# Mutating a minibinder against a Kitasatospora carrier domain

Target, a carrier domain-containing protein from Kitasatospora phosalacinea: MPTTTPHEARTRLLAWVEANANAPADSTSPLVGTHAVLDSLALISLTLLIEELRGRAIDPEDYADLDRFSSVDNILRHYFTTDEQSDGAPGARA

Starting minibinder, 66 residues: SEEERERRERIKKRIKQWLDVLEKYIEKLKEMIKNSKGKKKKELEEKLQINMDLRKDLYKVLEELN

Structure prediction before any mutation:
Amino acid sequence: MPTTTPHEARTRLLAWVEANANAPADSTSPLVGTHAVLDSLALISLTLLIEELRGRAIDPEDYADLDRFSSVDNILRHYFTTDEQSDGAPGARA
Amino acid sequence: SEEERERRERIKKRIKQWLDVLEKYIEKLKEMIKNSKGKKKKELEEKLQINMDLRKDLYKVLEELN
Repeated sequence: MPTTTPHEARTRLLAWVEANANAPADSTSPLVGTHAVLDSLALISLTLLIEELRGRAIDPEDYADLDRFSSVDNILRHYFTTDEQSDGAPGARA
Repeated sequence: SEEERERRERIKKRIKQWLDVLEKYIEKLKEMIKNSKGKKKKELEEKLQINMDLRKDLYKVLEELN
């Protein structure tokens, strides 16, 4: 079960979204809803990429909350945040 | 090709899983709307519309993949 770092996941998810969006996109661009930059097939394909990067399936309950998939930032927040990995390394500058 | 067929089947399976959850969530939203007023009701109605539009699109994609 390969585990992708949050930094690598962000890079790959954003690259994928930029390549598959119908408009220029960034990590805050809407992925669902009226203004979504992805069509529905692309959105479904993105969930397959999320699972690939996670190394495990998305819990079915998560599909009831589209906010989880509403942007690359939200995907990262819900699926690729770990407590043991501190992005705030400034506290460890010693 | 076999790889293309396998990806198509994975996508179809994902669509079916998503639709199952969406149907339940759409019904939940409808019930919440019945008991809501004002700004909260408007927010729920917008959320309902987004989920219903997604449901429609997922059925369309599923049909195209068959």

The target's site comprised a largely hydrophobic helical stretch from Ser40 to Glu51, a patch around Pro60, Tyr63, Ala64 and Leu66, and a loop at Gly33. The binder met it with two helices. All structures and binding outcomes here were predicted, with no experimental measurement behind them. Every mutation was made in the binder, starting from the running best.

## Helix 1 against the hydrophobic face

The first candidate changed isoleucine 11 to threonine and isoleucine 15 to lysine, and the model judged it less likely to bind. The isoleucines had rested on the target's Leu41 and Ile44, respectively. With polar replacements, which suit such a surface poorly, no reliable binding arrangement emerged.

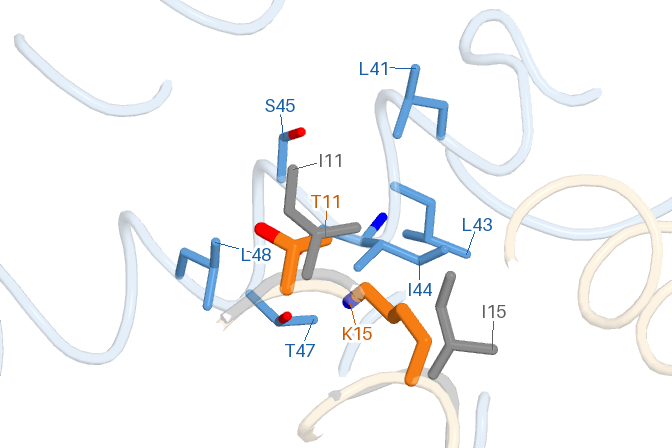
Isoleucine 11 to threonine and isoleucine 15 to lysine, overlaid on the earlier pose near target Leu41 and Ile44, with old side chains gray, new ones orange and target residues blue. Here and below, any dashes link polar atoms that lie close in one sampled model; only those that persist from model to model count as bonds in the text.

Changing arginine 14 to threonine and tryptophan 18 to methionine left predicted binding about the same. Thr14 kept contact with target Ile44 but lost arginine's hydrogen bonds to Thr47 and Tyr63 and its salt bridge to Glu51. Tryptophan had spanned the target's Leu43, Ile44, Thr47, Tyr63 and Leu66; methionine retained only Tyr63. These losses cost surprisingly little.

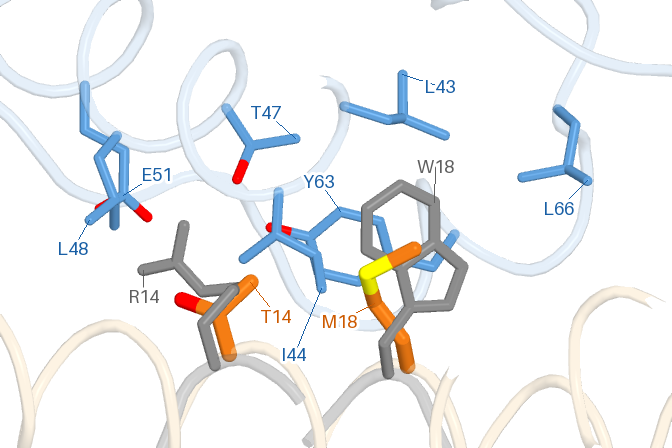
Arginine 14 to threonine and tryptophan 18 to methionine, near target Ile44, Glu51 and Tyr63.

Leucine 22 to phenylalanine also made little difference to the model. Leucine had grazed target Tyr63, whereas the larger ring lay against Leu66, and binder Leu54 gained target Leu43. The added packing brought no evident benefit, and the starting design remained the running best.

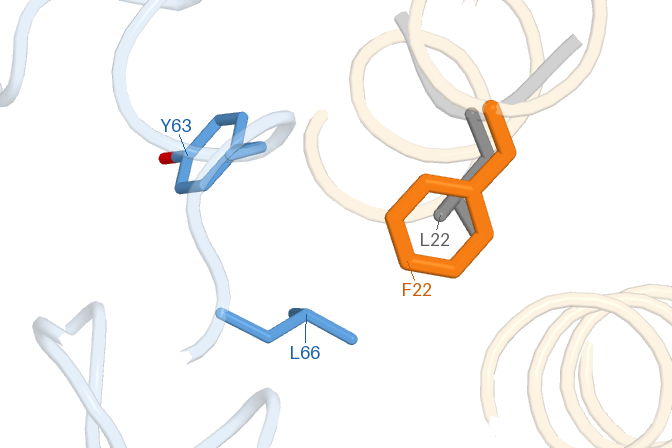
Leucine 22 to phenylalanine, beside target Tyr63 and Leu66.

## Helix 2 and the Ala64 patch

With asparagine 51 to tyrosine and valine 61 to isoleucine, the binder was more likely to bind, by the model, and became the running best. Asparagine had hardly reached target Leu66; tyrosine lay against Ala64 and Leu66 and hydrogen-bonded to the backbone of both. Ile61 added target Ser40 to valine's Leu41 contact, while binder Val21 left target Pro60. Either longer side chain could have contributed.

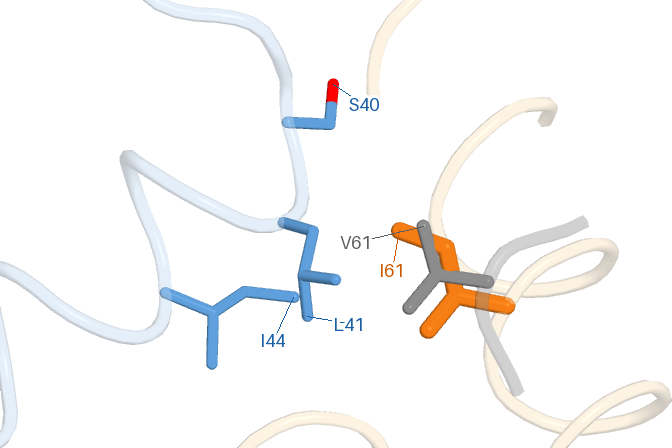
Valine 61 to isoleucine, near target Ser40, Leu41 and Ile44.

Isoleucine 50 to serine was predicted to make binding less likely. Isoleucine had covered target Gly33, where the lack of a side chain exposes the backbone. Serine, probably too short, made no lasting contact.

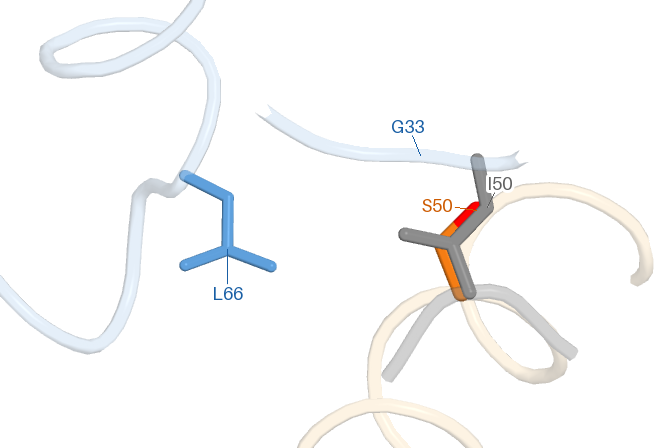
Isoleucine 50 to serine, near target Gly33 and Leu66.

The model likewise rated tyrosine 25 to tryptophan less likely to bind. Both rings touched target Ala64, and binder Trp18 gained target Phe69. However, binder Tyr51 lost its Ala64 packing and its hydrogen bond to Leu66, suggesting that the bulkier ring disturbed it.

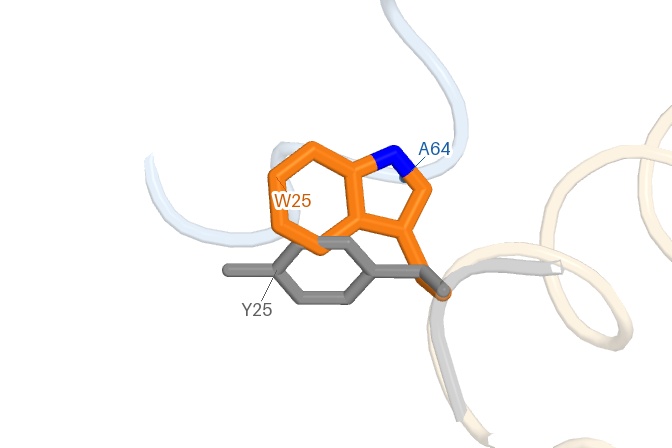
Tyrosine 25 to tryptophan, beside target Ala64.

## The faces opposite Leu41, Ile44 and Tyr63

A candidate combining isoleucine 11 to valine, isoleucine 15 to aspartate and isoleucine 50 to glutamate was far less likely to bind, by the model. The isoleucines had covered the target's Leu41, Ile44 and Gly33, and no dependable pose remained. Burying carboxylates is costly, a plausible cause, although the mutations were not separated.

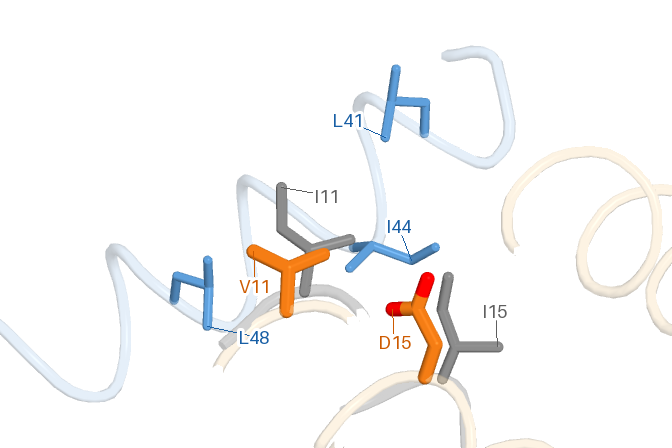
Isoleucine 11 to valine and isoleucine 15 to aspartate, overlaid on the earlier pose near target Leu41, Ile44 and Leu48.

Tryptophan 18 to methionine, this time alone, raised the predicted likelihood of binding and was carried forward. Methionine kept only target Tyr63, giving up tryptophan's broad packing and a hydrogen bond to the Tyr63 backbone. The contacts did not explain the gain; a flexible side chain may have let the helices settle more easily.

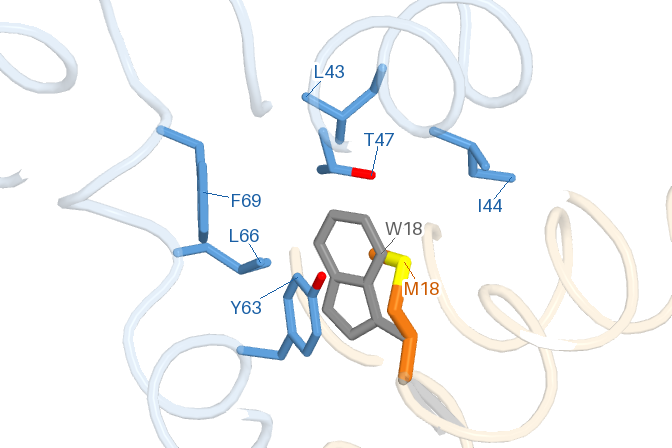
Tryptophan 18 to methionine, near target Ile44, Tyr63 and Leu66.

After isoleucine 11 to lysine, modelled binding became much less likely. Isoleucine had sat against target Leu41, whereas lysine only brushed Leu41, Ile44, Ser45 and Leu48. Binder Ile61 gained target Ile44, but this apparently could not offset a charge on a nonpolar surface.

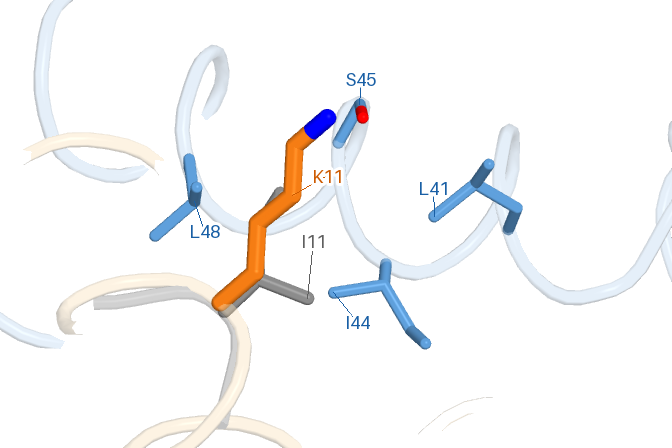
Isoleucine 11 to lysine, near target Leu41, Ile44, Ser45 and Leu48.

Arginine 14 to threonine with glutamine 17 to glutamate gave essentially the same prediction as the running best. Arginine's polar contacts disappeared, but binder Arg10 took over the salt bridge to target Glu51, perhaps compensating. Glu17 rested on target Pro60, which glutamine had only skimmed.

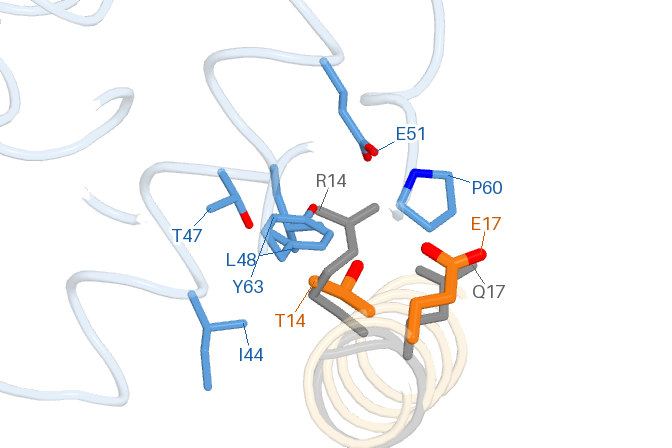
Arginine 14 to threonine and glutamine 17 to glutamate, near target Glu51, Pro60 and Tyr63.

Isoleucine 15 to leucine together with tyrosine 51 to phenylalanine was judged far less likely to bind. Leu15 still met target Ile44, and Phe51 still met Ala64 and Leu66, but without a hydroxyl the backbone hydrogen bonds vanished. That loss was the likelier cause, though leucine's different shape could not be excluded.

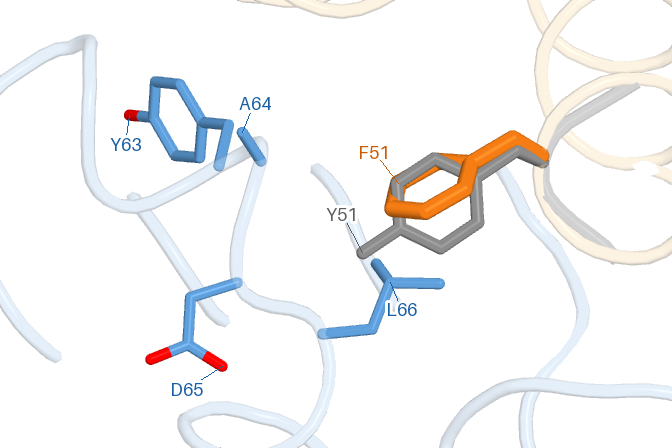
Tyrosine 51 to phenylalanine, beside target Ala64, Asp65 and Leu66.

Methionine 18 to tyrosine sharply lowered the modelled chance of binding. Tyrosine kept target Tyr63, hydrogen-bonded to its backbone and added Ile44. Elsewhere, binder Ile11 left target Leu41, Val21 left Tyr63, and Tyr51 lost its hydrogen bond to Leu66. Since the larger tryptophan had been tolerated, ring geometry or the hydroxyl seemed more responsible than size.

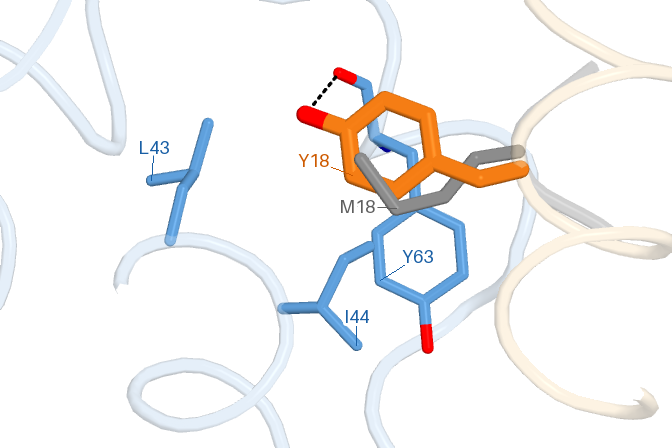
Methionine 18 to tyrosine, near target Leu43, Ile44 and Tyr63.

Leucine 58 to proline was also far less likely to bind, by the model. Leucine had lain against target Ile44, and the candidate had no trustworthy pose. Proline lacks the amide hydrogen needed within a helix and probably distorted helix 2.

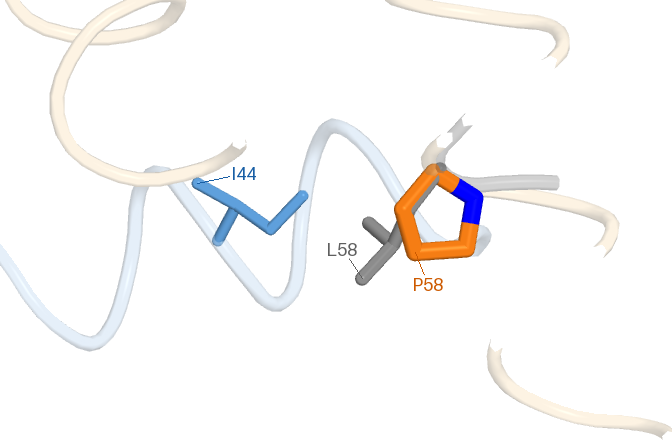
Leucine 58 to proline, opposite target Ile44.

## Along helix 1, from Glu51 to Ala64 of the target

On its own, arginine 14 to threonine left the predicted likelihood roughly unchanged. Threonine held target Ile44 while losing Thr47, Glu51 and Tyr63, and binder Ile11 slipped off target Leu41. Arginine's polar network thus appeared dispensable.

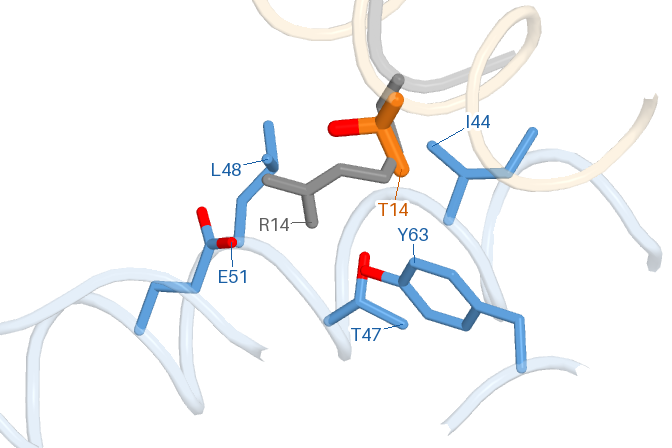
Arginine 14 to threonine, near target Ile44, Thr47, Glu51 and Tyr63.

Arginine 7 to glutamate, arginine 14 to threonine and tyrosine 25 to serine together were about as likely to bind, by the model. Position 7 lost its faint contact with target Ser45 and Leu48, and Thr14 again kept only Ile44. Ser25 exchanged ring packing on target Ala64 for a hydrogen bond to its backbone.

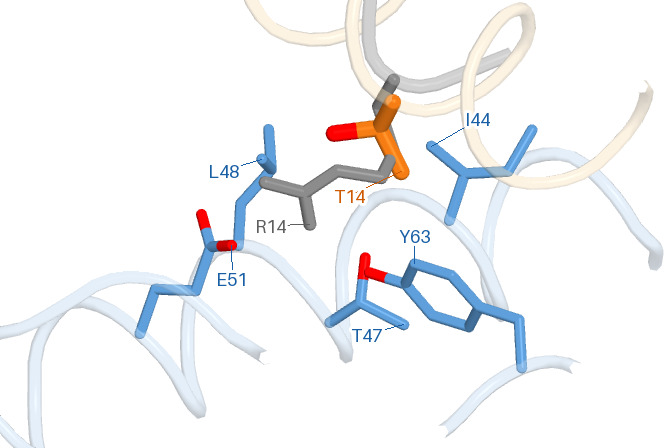
Arginine 14 to threonine, with target Ile44, Leu48 and Glu51.

Isoleucine 15 to valine was neutral in the prediction and, like the other neutral mutations, was set aside. Valine still reached target Ile44, suggesting that a smaller branched hydrophobic residue sufficed.

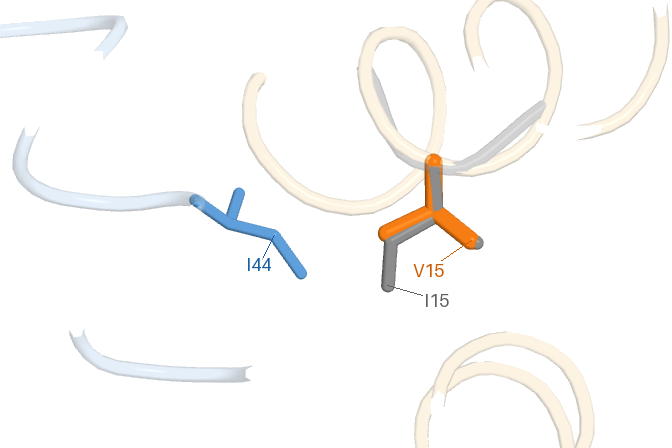
Isoleucine 15 to valine, against target Ile44.

The model found arginine 14 to threonine, glutamine 17 to glutamate and tyrosine 25 to serine jointly more likely to bind, making this candidate the running best. Thr14 retained target Ile44, Glu17 settled on Pro60, and Ser25 hydrogen-bonded to the Ala64 backbone. Binder Arg10 gained target Leu48 and the Glu51 salt bridge, and binder Ile11 gained Ile44. Related combinations had been neutral, so the benefit may have required several mutations together.

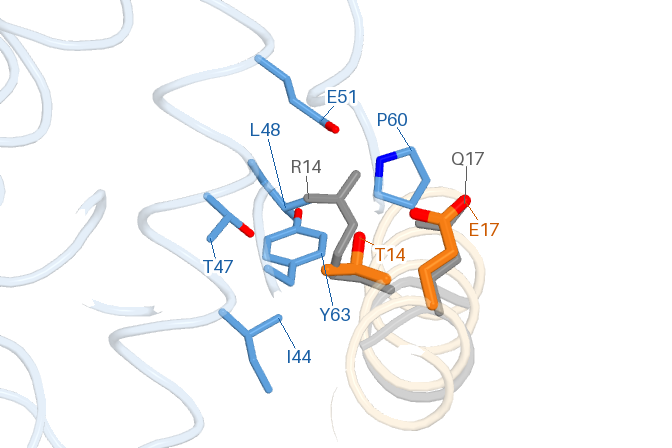
Arginine 14 to threonine and glutamine 17 to glutamate, with target Ile44, Leu48, Glu51 and Pro60.

## The helix 2 tip and the face opposite Tyr63

Glutamate 63 to proline did not appreciably alter predicted binding. Neither residue engaged the target consistently, and so near the binder's terminus a helix break probably mattered little.

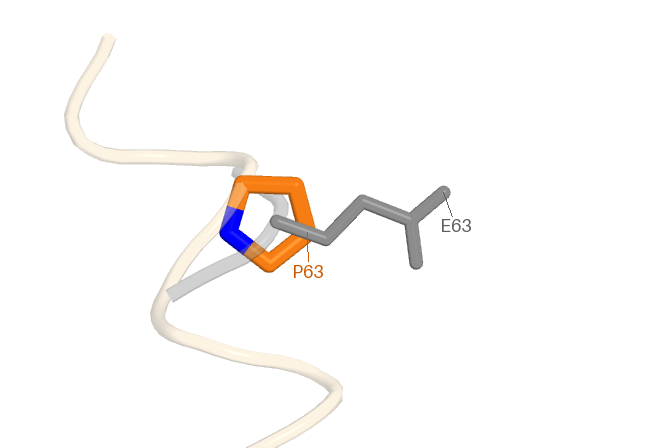
Glutamate 63 to proline, with no target residue close enough to draw.

Reverting methionine 18 to tryptophan was about even with the running best, by the model, and was not kept. Tryptophan added the target's Ile44, Thr47, Leu66 and Phe69 to methionine's Tyr63 contact. Binder Leu54 gained target Leu43, but Ile11 lost Ile44. Methionine's earlier advantage therefore seemed to depend on the surrounding residues.

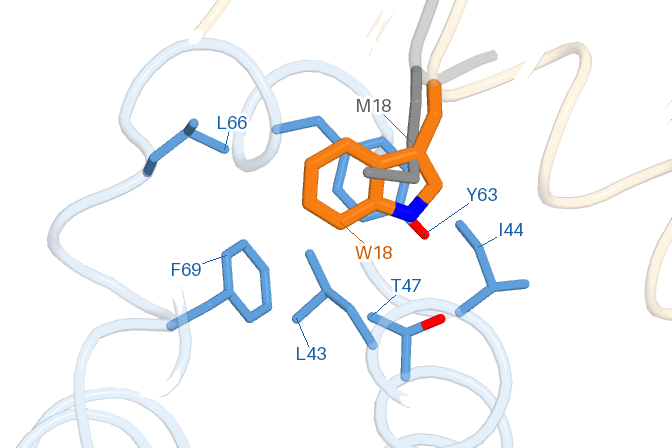
Methionine 18 to tryptophan, near target Ile44, Tyr63, Leu66 and Phe69.

## The interface as a whole

The best design carried Thr14, Glu17, Met18, Ser25, Tyr51 and Ile61. It was far more likely to bind than the start, by the model, and its interface was confidently predicted.

Its sequence: SEEERERRERIKKTIKEMLDVLEKSIEKLKEMIKNSKGKKKKELEEKLQIYMDLRKDLYKILEELN

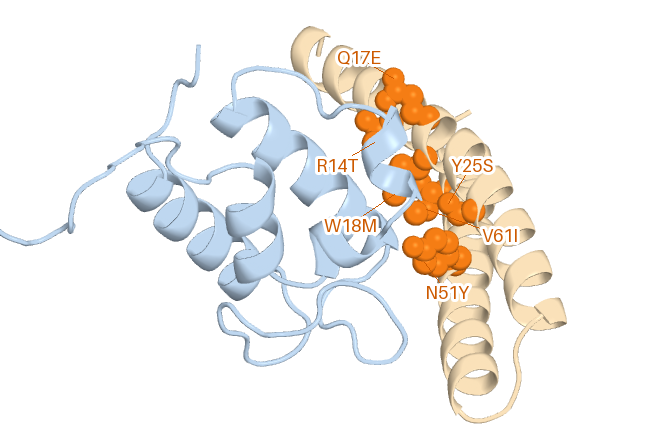
The whole final complex, with the target pale blue, the binder pale orange and side chains differing from the start as orange spheres.

The predictions favored aliphatic side chains at binder positions 11, 15, 58 and 61 over the target's Leu41 and Ile44, at 54 against Leu66, and at 50 over Gly33. They favored tyrosine at 51, pairing a ring with hydrogen bonds to the target's Ala64 and Leu66 backbone, and methionine or, depending on context, tryptophan at 18 against Tyr63. Around this core, binder Thr14 met target Ile44, Glu17 met Pro60 and Val21 met Tyr63 and Ala64, while Arg7, Arg10, Ser25 and Asp57 made polar contacts with Ser45, Glu51, Ala64 and Ser40, respectively.

The model disfavored candidates with charged or polar residues at 11, 15 or 50, tyrosine at 18, tryptophan at 25, or proline within the contacting part of helix 2. Extra contacts at one position brought no predicted gain when they came at the expense of the binder's Ile11 or Tyr51.